# Mutations in a minibinder against a FeoC domain-containing protein

The target is the transcriptional regulator HTH-type FeoC domain-containing protein from Gammaproteobacteria.

Target sequence: MASLLDLKKFIAEKKVVNLSLLLQTFQTNKEEIVAILDLLIRKGCVKKCIKTPACATRCFKCQPESFALYQWIEPVTRT

Starting binder: SNPPPPMSERQMRAFANYAIRIIEQNPEEIDEVIDEVEDSKIDAKMFLKIIKERASPESKNLKRFIKRLERLIKRLEAQ

The predicted pose of the binder on its target:
């Protein structure tokens, strides 16, 4: 069962995830995962980064969402 | 840009499908989904419209969710 809280905790634990990892881990589809990630980006707890050039150099069929990295934004720490 | 773009209708429909599925299975997810709608500042009226179009009218869990969404919208309008 893929609860919203479990998805958020997974991303926070991994720090950086891609869409493929999320799809392998949770029983939901690509459109749903992308929509949830958009919500998290809107609240500022996730940032979308595109830093993987492998698709751009090797494959013309790659979609930007397939190679996006999603970085968890740590809350401000007291230390 | 500082203001986030509006969430697309397609993305909002995808999130709605996910929310219906997890809430039908686990009503404790209602609070988590309400919080995400409020915190992400997506169009709660449009989200509610989509939920009403897709939710089973006989589901007690989804009826409760709809009432909570209506209360959220009322609170936001009072601001």
């Amino acid at each position: 069962m893929a609860s919203l809280l479990d998805l958020k905790k997974f991303i926070a634990e991994k720090k950086v995830v891609n869409l493929s990892l999320l799809l392998q881990t949770f029983q939901t589809n690509k459109e749903e995962i992308v929509a949830i990630l958009d919500l998290l980006i809107r609240k500022g707890c996730v940032k979308k980064c595109i830093k993987t050039p492998a698709c751009a150099t090797r494959c013309f069929k790659c979609q930007p969402e397939s190679f996006a990295l999603y970085q968890w934004i740590e809350p401000v720490t007291r230390t | 840009s500082n203001p986030p773009p509006p969430m697309s209708e397609r993305q909002m429909r995808a999130f709605a499908n996910y929310a219906i599925r997890i809430i039908e299975q686990n009503p404790e997810e209602i609070d988590e989904v309400i919080d995400e709608v409020e915190d992400s500042k997506i169009d709660a009226k449009m989200f509610l419209k989509i939920i009403k179009e897709r939710a089973s009218p006989e589901s007690k869990n989804l009826k409760r969710f709809i009432k909570r969404l209506e209360r959220l919208i009322k609170r936001l309008e009072a601001q």

All structures and binding outcomes described here are computational predictions, with no experimental measurement behind them.

## The binder's two helices

In round 1, Arg21Gln is introduced into the binder's first helix and gives a lower predicted affinity than the starting design. Arg21 hydrogen-bonds to target Thr28 and forms a salt bridge with target Glu32. The shorter, neutral glutamine keeps a hydrogen bond to that glutamate and rests against target Met1, but loses both the charge pairing and the link to Thr28. This suggests that the site favors a long, positive side chain. The starting design remains the current lead.

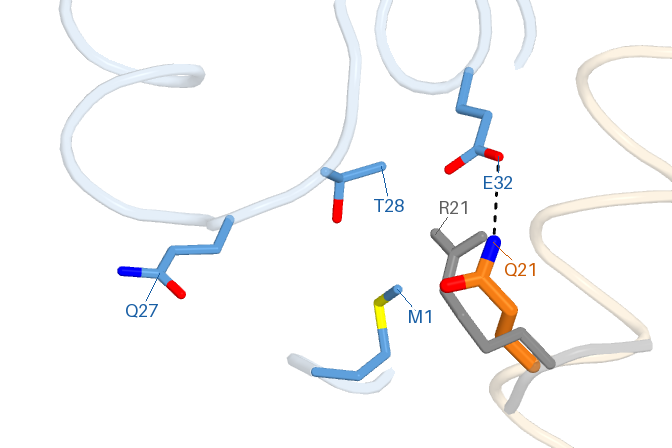
Arg21Gln beside target Met1, Gln27, Thr28 and Glu32, with the old side chain in gray, the new one in orange and target residues in blue. The close-ups each come from a single predicted structure, whose polar contacts are dashed; the description keeps to bonds found in a majority of the models.

After Ile22Tyr in round 2, the binder is predicted to hold the target far more loosely than the current lead does. Ile22, also in the first helix, only grazes target Ala2 and Leu4. With tyrosine, the complex cannot be placed reliably, so its contacts are unknown. A large ring may be hard to accommodate beside the target's N-terminus. Ile22 stays.

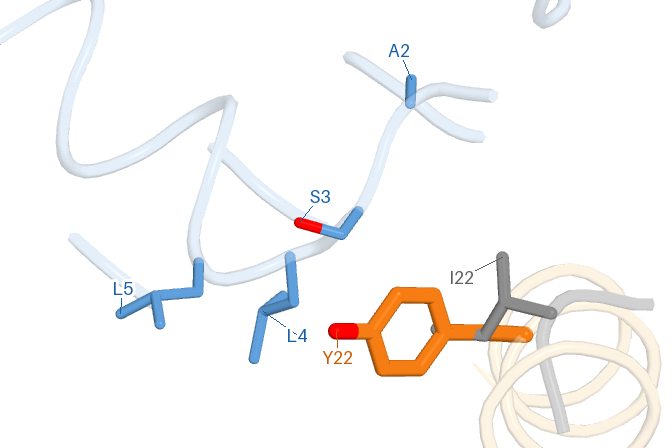
Ile22Tyr with target Ala2, Ser3, Leu4 and Leu5.

Round 3 makes Ser40Leu in the second helix, and the computed effect on binding is strongly negative. Ser40 sits against target Leu39, which might seem a natural partner for another leucine, yet the variant yields no trustworthy arrangement of the two chains. One inference is that the space suits only a small side chain. The mutation is dropped.

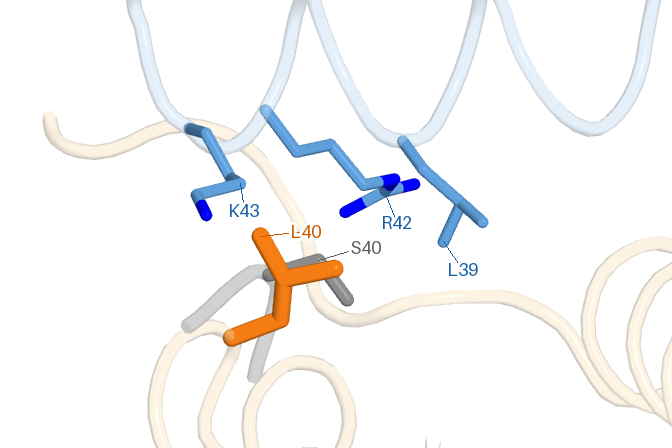
Ser40Leu near target Leu39, Arg42 and Lys43.

## Around the target's N-terminus

The round 4 variant, Ile22Ser, is predicted to enhance affinity. Serine trades isoleucine's marginal contact with target Ala2 and Leu4 for an equally marginal one with target Met1, while binder Arg21 and Gln25 now also lie against that methionine. The smaller residue may let the end of the target chain settle closer, although its own contacts explain little. This variant becomes the current lead.

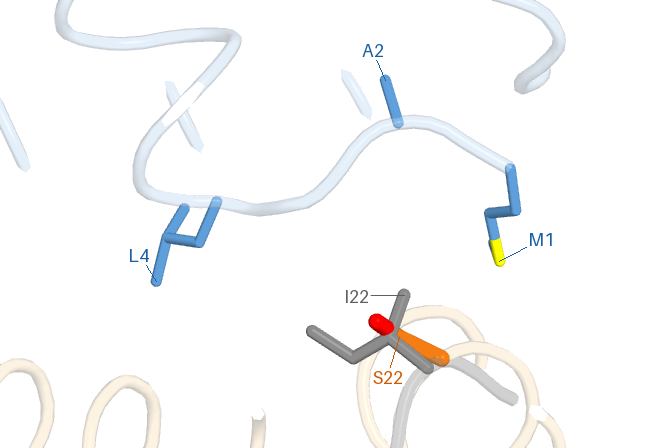
Ile22Ser with target Met1, Ala2 and Leu4.

Round 5 combines Gln11Asp, Arg21Phe and Gln25Phe in the first helix, which according to the model probably lowers affinity by a large margin. In the current lead, Gln11 brushes target Ala35 and Asp38, Arg21 pairs with target Glu32, and both Arg21 and Gln25 touch target Met1. No dependable binding geometry emerges for the variant. Phenylalanine cannot keep the salt bridge, and Asp11 could repel target Asp38, but the effects cannot be separated. None of these mutations is kept.

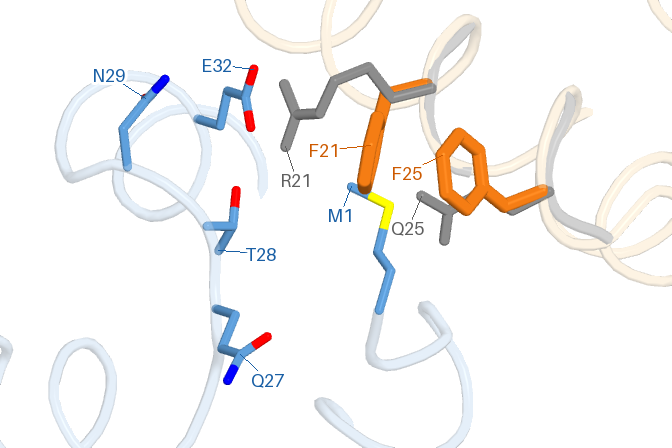
Arg21Phe and Gln25Phe, with the variant laid onto the earlier design's pose, near target Met1, Gln27, Thr28, Asn29 and Glu32.

Introduced together in round 6, Pro4Leu, Tyr18Phe and Glu28Lys give an improved predicted affinity. In the binder's opening loop, Leu4 packs against target Arg42, which proline hardly reached. In the first helix, Phe18 gives up tyrosine's hydrogen bonds to the backbone of target Ala2 and Leu4, along with its contact with Met1. The ring still meets target Leu4, Glu32 and Ile36, and now lies against Ala2, Ser3 and Thr28 as well. Position 28, in the second helix, has no lasting target contact before or after.

Nearby, binder Ser22 and Gln25 gain hydrogen bonds to the backbone of target Ala2, and binder Glu29 gains one to target Ser3, while Arg21 and Gln25 let go of Met1. The target's N-terminus appears to have found new polar partners, but no single mutation can take the credit. All three are carried forward in the current lead.

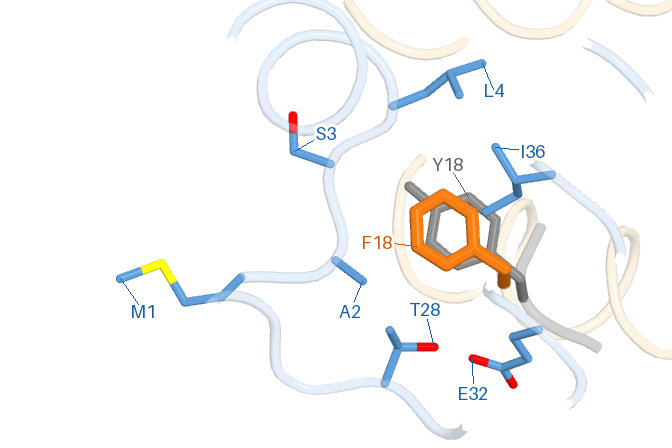
Tyr18Phe among target Met1, Ala2, Ser3, Leu4, Thr28, Glu32 and Ile36.

After Leu4Ile, Ser22His and Ile42Val in round 7, the modelled hold on the target is much looser than that of the current lead. Binder Ile4 still meets target Arg42. His22 keeps the hydrogen bond to the backbone of target Ala2 and packs against Met1 and Ala2. Val42, in the loop after the second helix, only skims target Leu39 and Arg42, whereas isoleucine rested firmly on Leu39.

Binder Phe18 and Gln25 also lose contact with target Ala2, and binder Glu29 loses its bond to the backbone of target Leu4. Crowding by histidine would agree with the tyrosine result, but the shorter valine could matter too. The set is discarded.

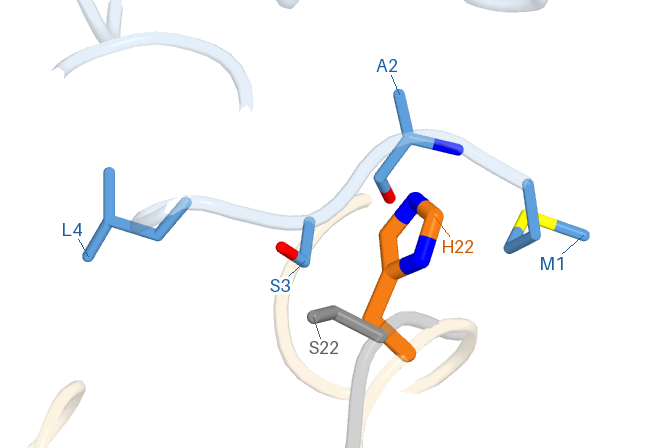
Ser22His with target Met1, Ala2, Ser3 and Leu4.

Round 8 restores the original residue with Ser22Ile, and computed binding is essentially flat against the current lead. Isoleucine replaces serine's hydrogen bond to the backbone of target Ala2 with packing against that residue, and binder Gln25 loses its own bond there. Serine's advantage in round 4 therefore seems to depend on its surroundings, which now include Phe18. Ser22 is retained.

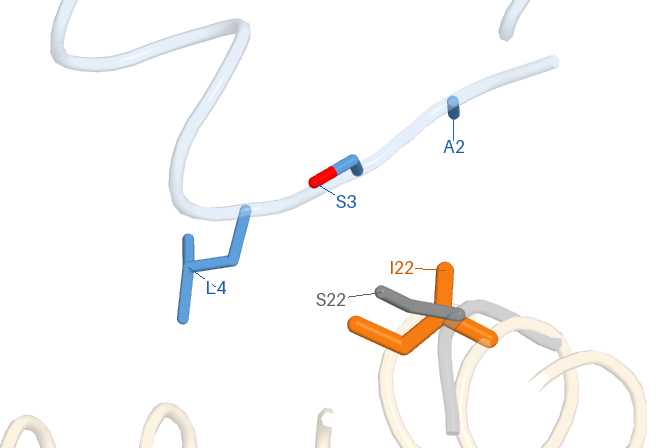
Ser22Ile with target Ala2, Ser3 and Leu4.

## The face of the second helix

The round 9 variant, Glu29Gln, is predicted to lower affinity. Glu29 lies along target Ser3, Leu4 and Leu5, hydrogen-bonding to Ser3 and to the backbone of both leucines. Glutamine keeps only the packing on Ser3 and the bond to the Leu4 backbone. These leucines sit at the start of a target helix, where exposed backbone NH groups typically favor a negatively charged acceptor. A neutral amide probably caps that helix less well, and Glu29 stays.

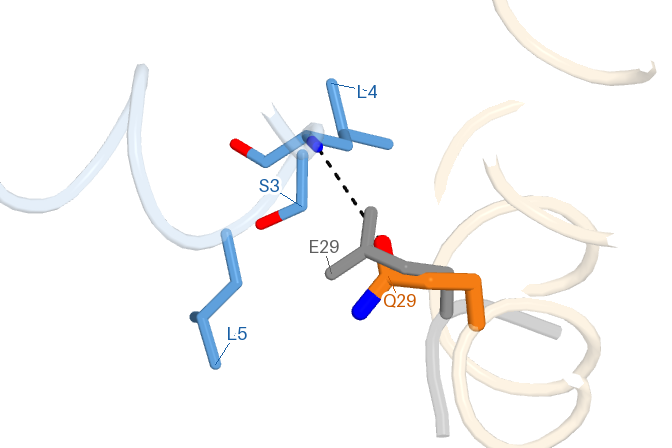
Glu29Gln facing target Ser3, Leu4 and Leu5.

In round 10, Glu32His probably leaves affinity unchanged, according to the model. Binder Glu32 rests on target Leu5 and forms a salt bridge with target Lys8. Histidine preserves the packing without the bridge, suggesting that this charge pair adds little, perhaps because water competes for both partners. The current lead keeps its glutamate.

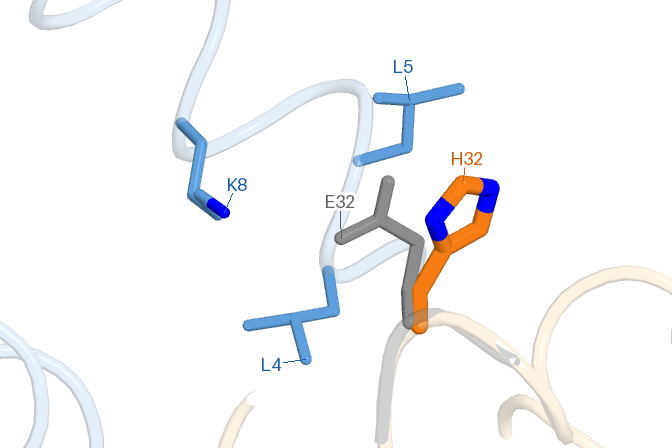
Glu32His on the binder, with target Leu4, Leu5 and Lys8.

Introduced in round 11, Asp39Glu gives a predicted affinity that is conserved. Both acids pack against target Lys43 and form a salt bridge with it. The flexible lysine can presumably adjust to the extra methylene group. With nothing gained, Asp39 remains.

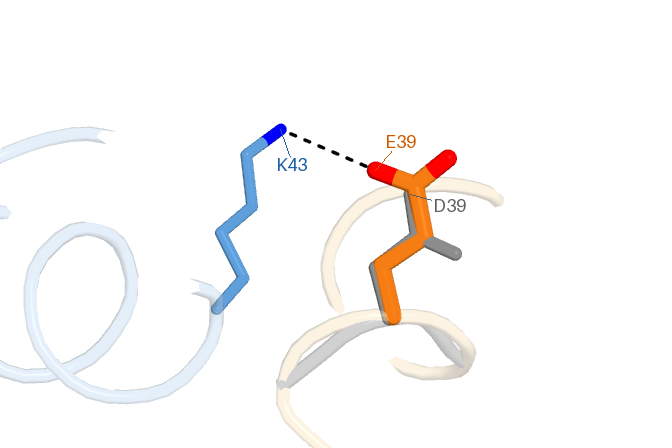
Asp39Glu beside target Lys43.

After Ser40Met in round 12, the binder is expected to grip the target more loosely than the current lead does. Methionine lies against target Arg42 and Lys43 instead of Leu39, and binder Glu36 loses its contact with target Leu4. Together with the leucine result, this suggests that larger side chains fit poorly at position 40, with flexible methionine better able to turn aside. Ser40 is kept.

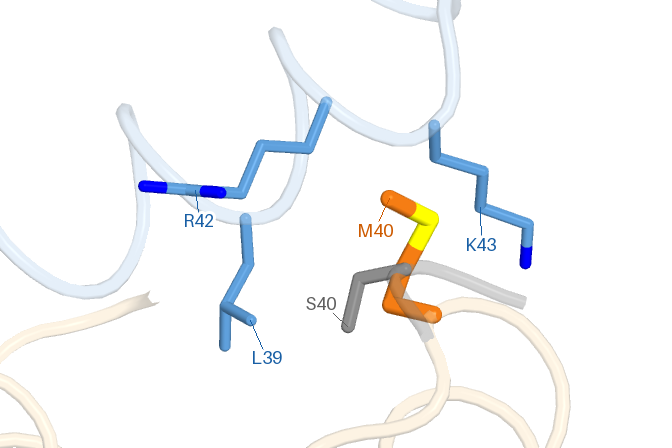
Ser40Met with target Leu39, Arg42 and Lys43.

Round 13 makes Glu29Asp, and the computed outcome is negative for binding. Aspartate has the same charge as glutamate but scarcely reaches target Ser3, Leu4 and Leu5, and the hydrogen bonds to them disappear. Binder Ser22 and Gln25 also lose their bonds to the backbone of target Ala2. Read alongside Glu29Gln, this implies that the position needs both the charge and the length of glutamate, which is retained.

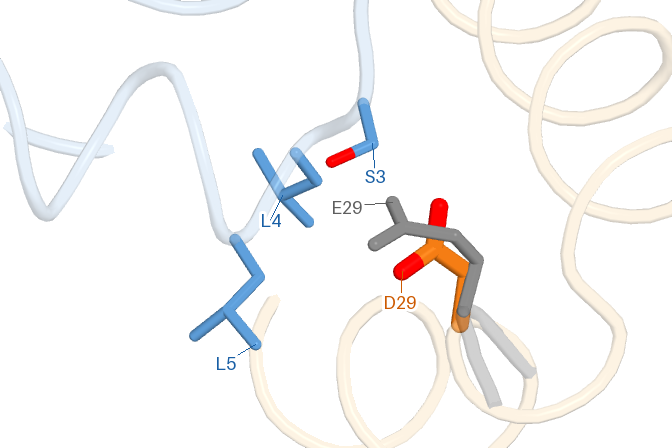
Glu29Asp facing target Ser3, Leu4 and Leu5.

The round 14 variant, Glu36Leu, is predicted to enhance affinity. Binder Glu36 touches target Leu4 and forms salt bridges with target Lys8 and Lys43. Leucine gives up those bridges, keeps the packing on Leu4 and Lys43, and adds contact with target Leu39 and Leu40. Although lysines flank the site, it is lined with leucines, and covering them with a nonpolar side chain is probably worth more than the lost charge pairs. This variant becomes the current lead.

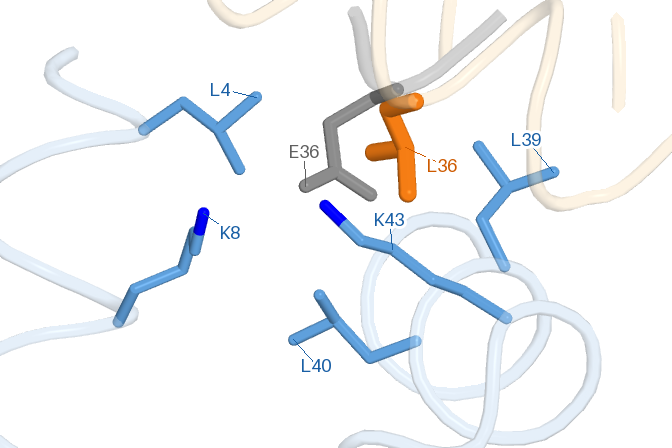
Glu36Leu among target Leu4, Lys8, Leu39, Leu40 and Lys43.

## The second helix and its adjoining loop

In round 15, Lys41Gly has no appreciable effect on modelled affinity. Neither lysine nor glycine makes a persistent target contact from this binder loop, which fits the neutral result. Binder Gln25 regains a hydrogen bond to the backbone of target Ala2, lost in round 14, without evident benefit. The mutation is not carried forward.

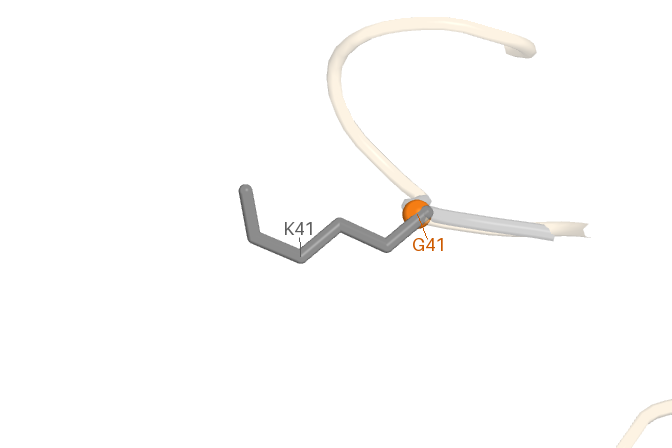
Lys41Gly, with no target residue close enough to be drawn.

Introduced together in round 16, Gln11Met, Glu32Lys and Leu36Pro give a severely compromised predicted affinity. Met11 packs against target Ala35 and Asp38, which glutamine only brushed. Lys32 keeps contact with target Leu5, but loses target Leu4 and the salt bridge to Lys8, whose charge it now shares. Pro36 makes only faint contact with target Leu4 and Leu39 and none with Leu40 or Lys43.

Binder Glu29 also loses its hold on target Ser3 and the Leu4 backbone. Proline could distort the second helix and lysine could add repulsion, but neither is tested alone. The current lead stands.

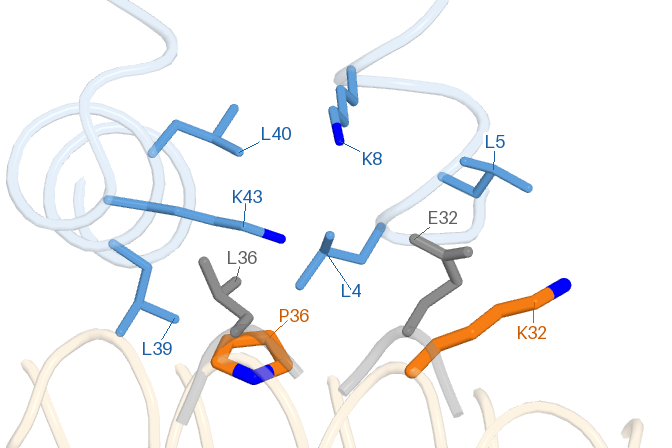
Leu36Pro and Glu32Lys with target Leu4, Leu5, Lys8, Leu39, Leu40 and Lys43.

## The resulting interface

The best design overall is the round 14 variant, carrying Pro4Leu, Tyr18Phe, Ile22Ser, Glu28Lys and Glu36Leu. It is predicted to bind far better than the starting design, and its interface is modelled with confidence.

Final binder: SNPLPPMSERQMRAFANFAIRSIEQNPKEIDEVIDLVEDSKIDAKMFLKIIKERASPESKNLKRFIKRLERLIKRLEAQ

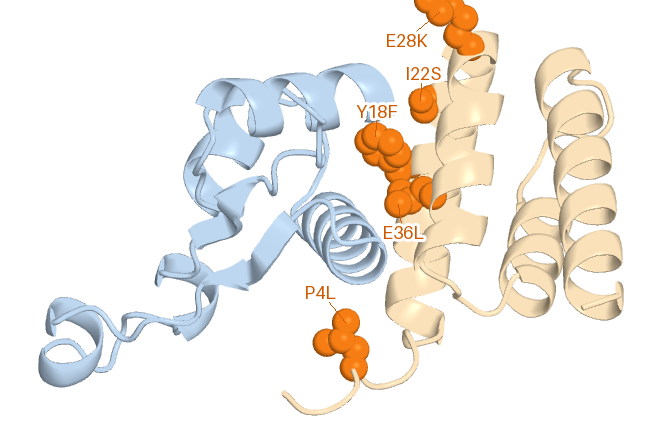
The whole final complex, with the target in pale blue, the binder in pale orange and side chains that differ from the start as orange spheres.

The predictions favor a binder that covers the target's nonpolar surface around Leu4, Ile36, Leu39 and Leu40. Leucine at binder position 36 is the clearest example. Phe18, Phe15, Met7 and Ile42 extend this packing, and binder Leu4 rests on target Arg42, though their individual contributions are not isolated.

Among polar residues, the predictions favor glutamate at binder position 29 to cap the target helix at Leu4 and Leu5, and arginine at 21 to reach target Thr28 and Glu32. Either acid serves at binder position 39 opposite target Lys43, while the salt bridge from binder position 32 appears dispensable. Position 40 does best with small serine, and position 22 accepts serine or, alongside Phe18, isoleucine.

The predictions argue against bulk at binder position 40, large rings at 22, a shorter or neutral residue at 29, and loss of the positive charge at 21. Proline at 36 and lysine at 32 are also best avoided, although the evidence against them comes only from a combined variant.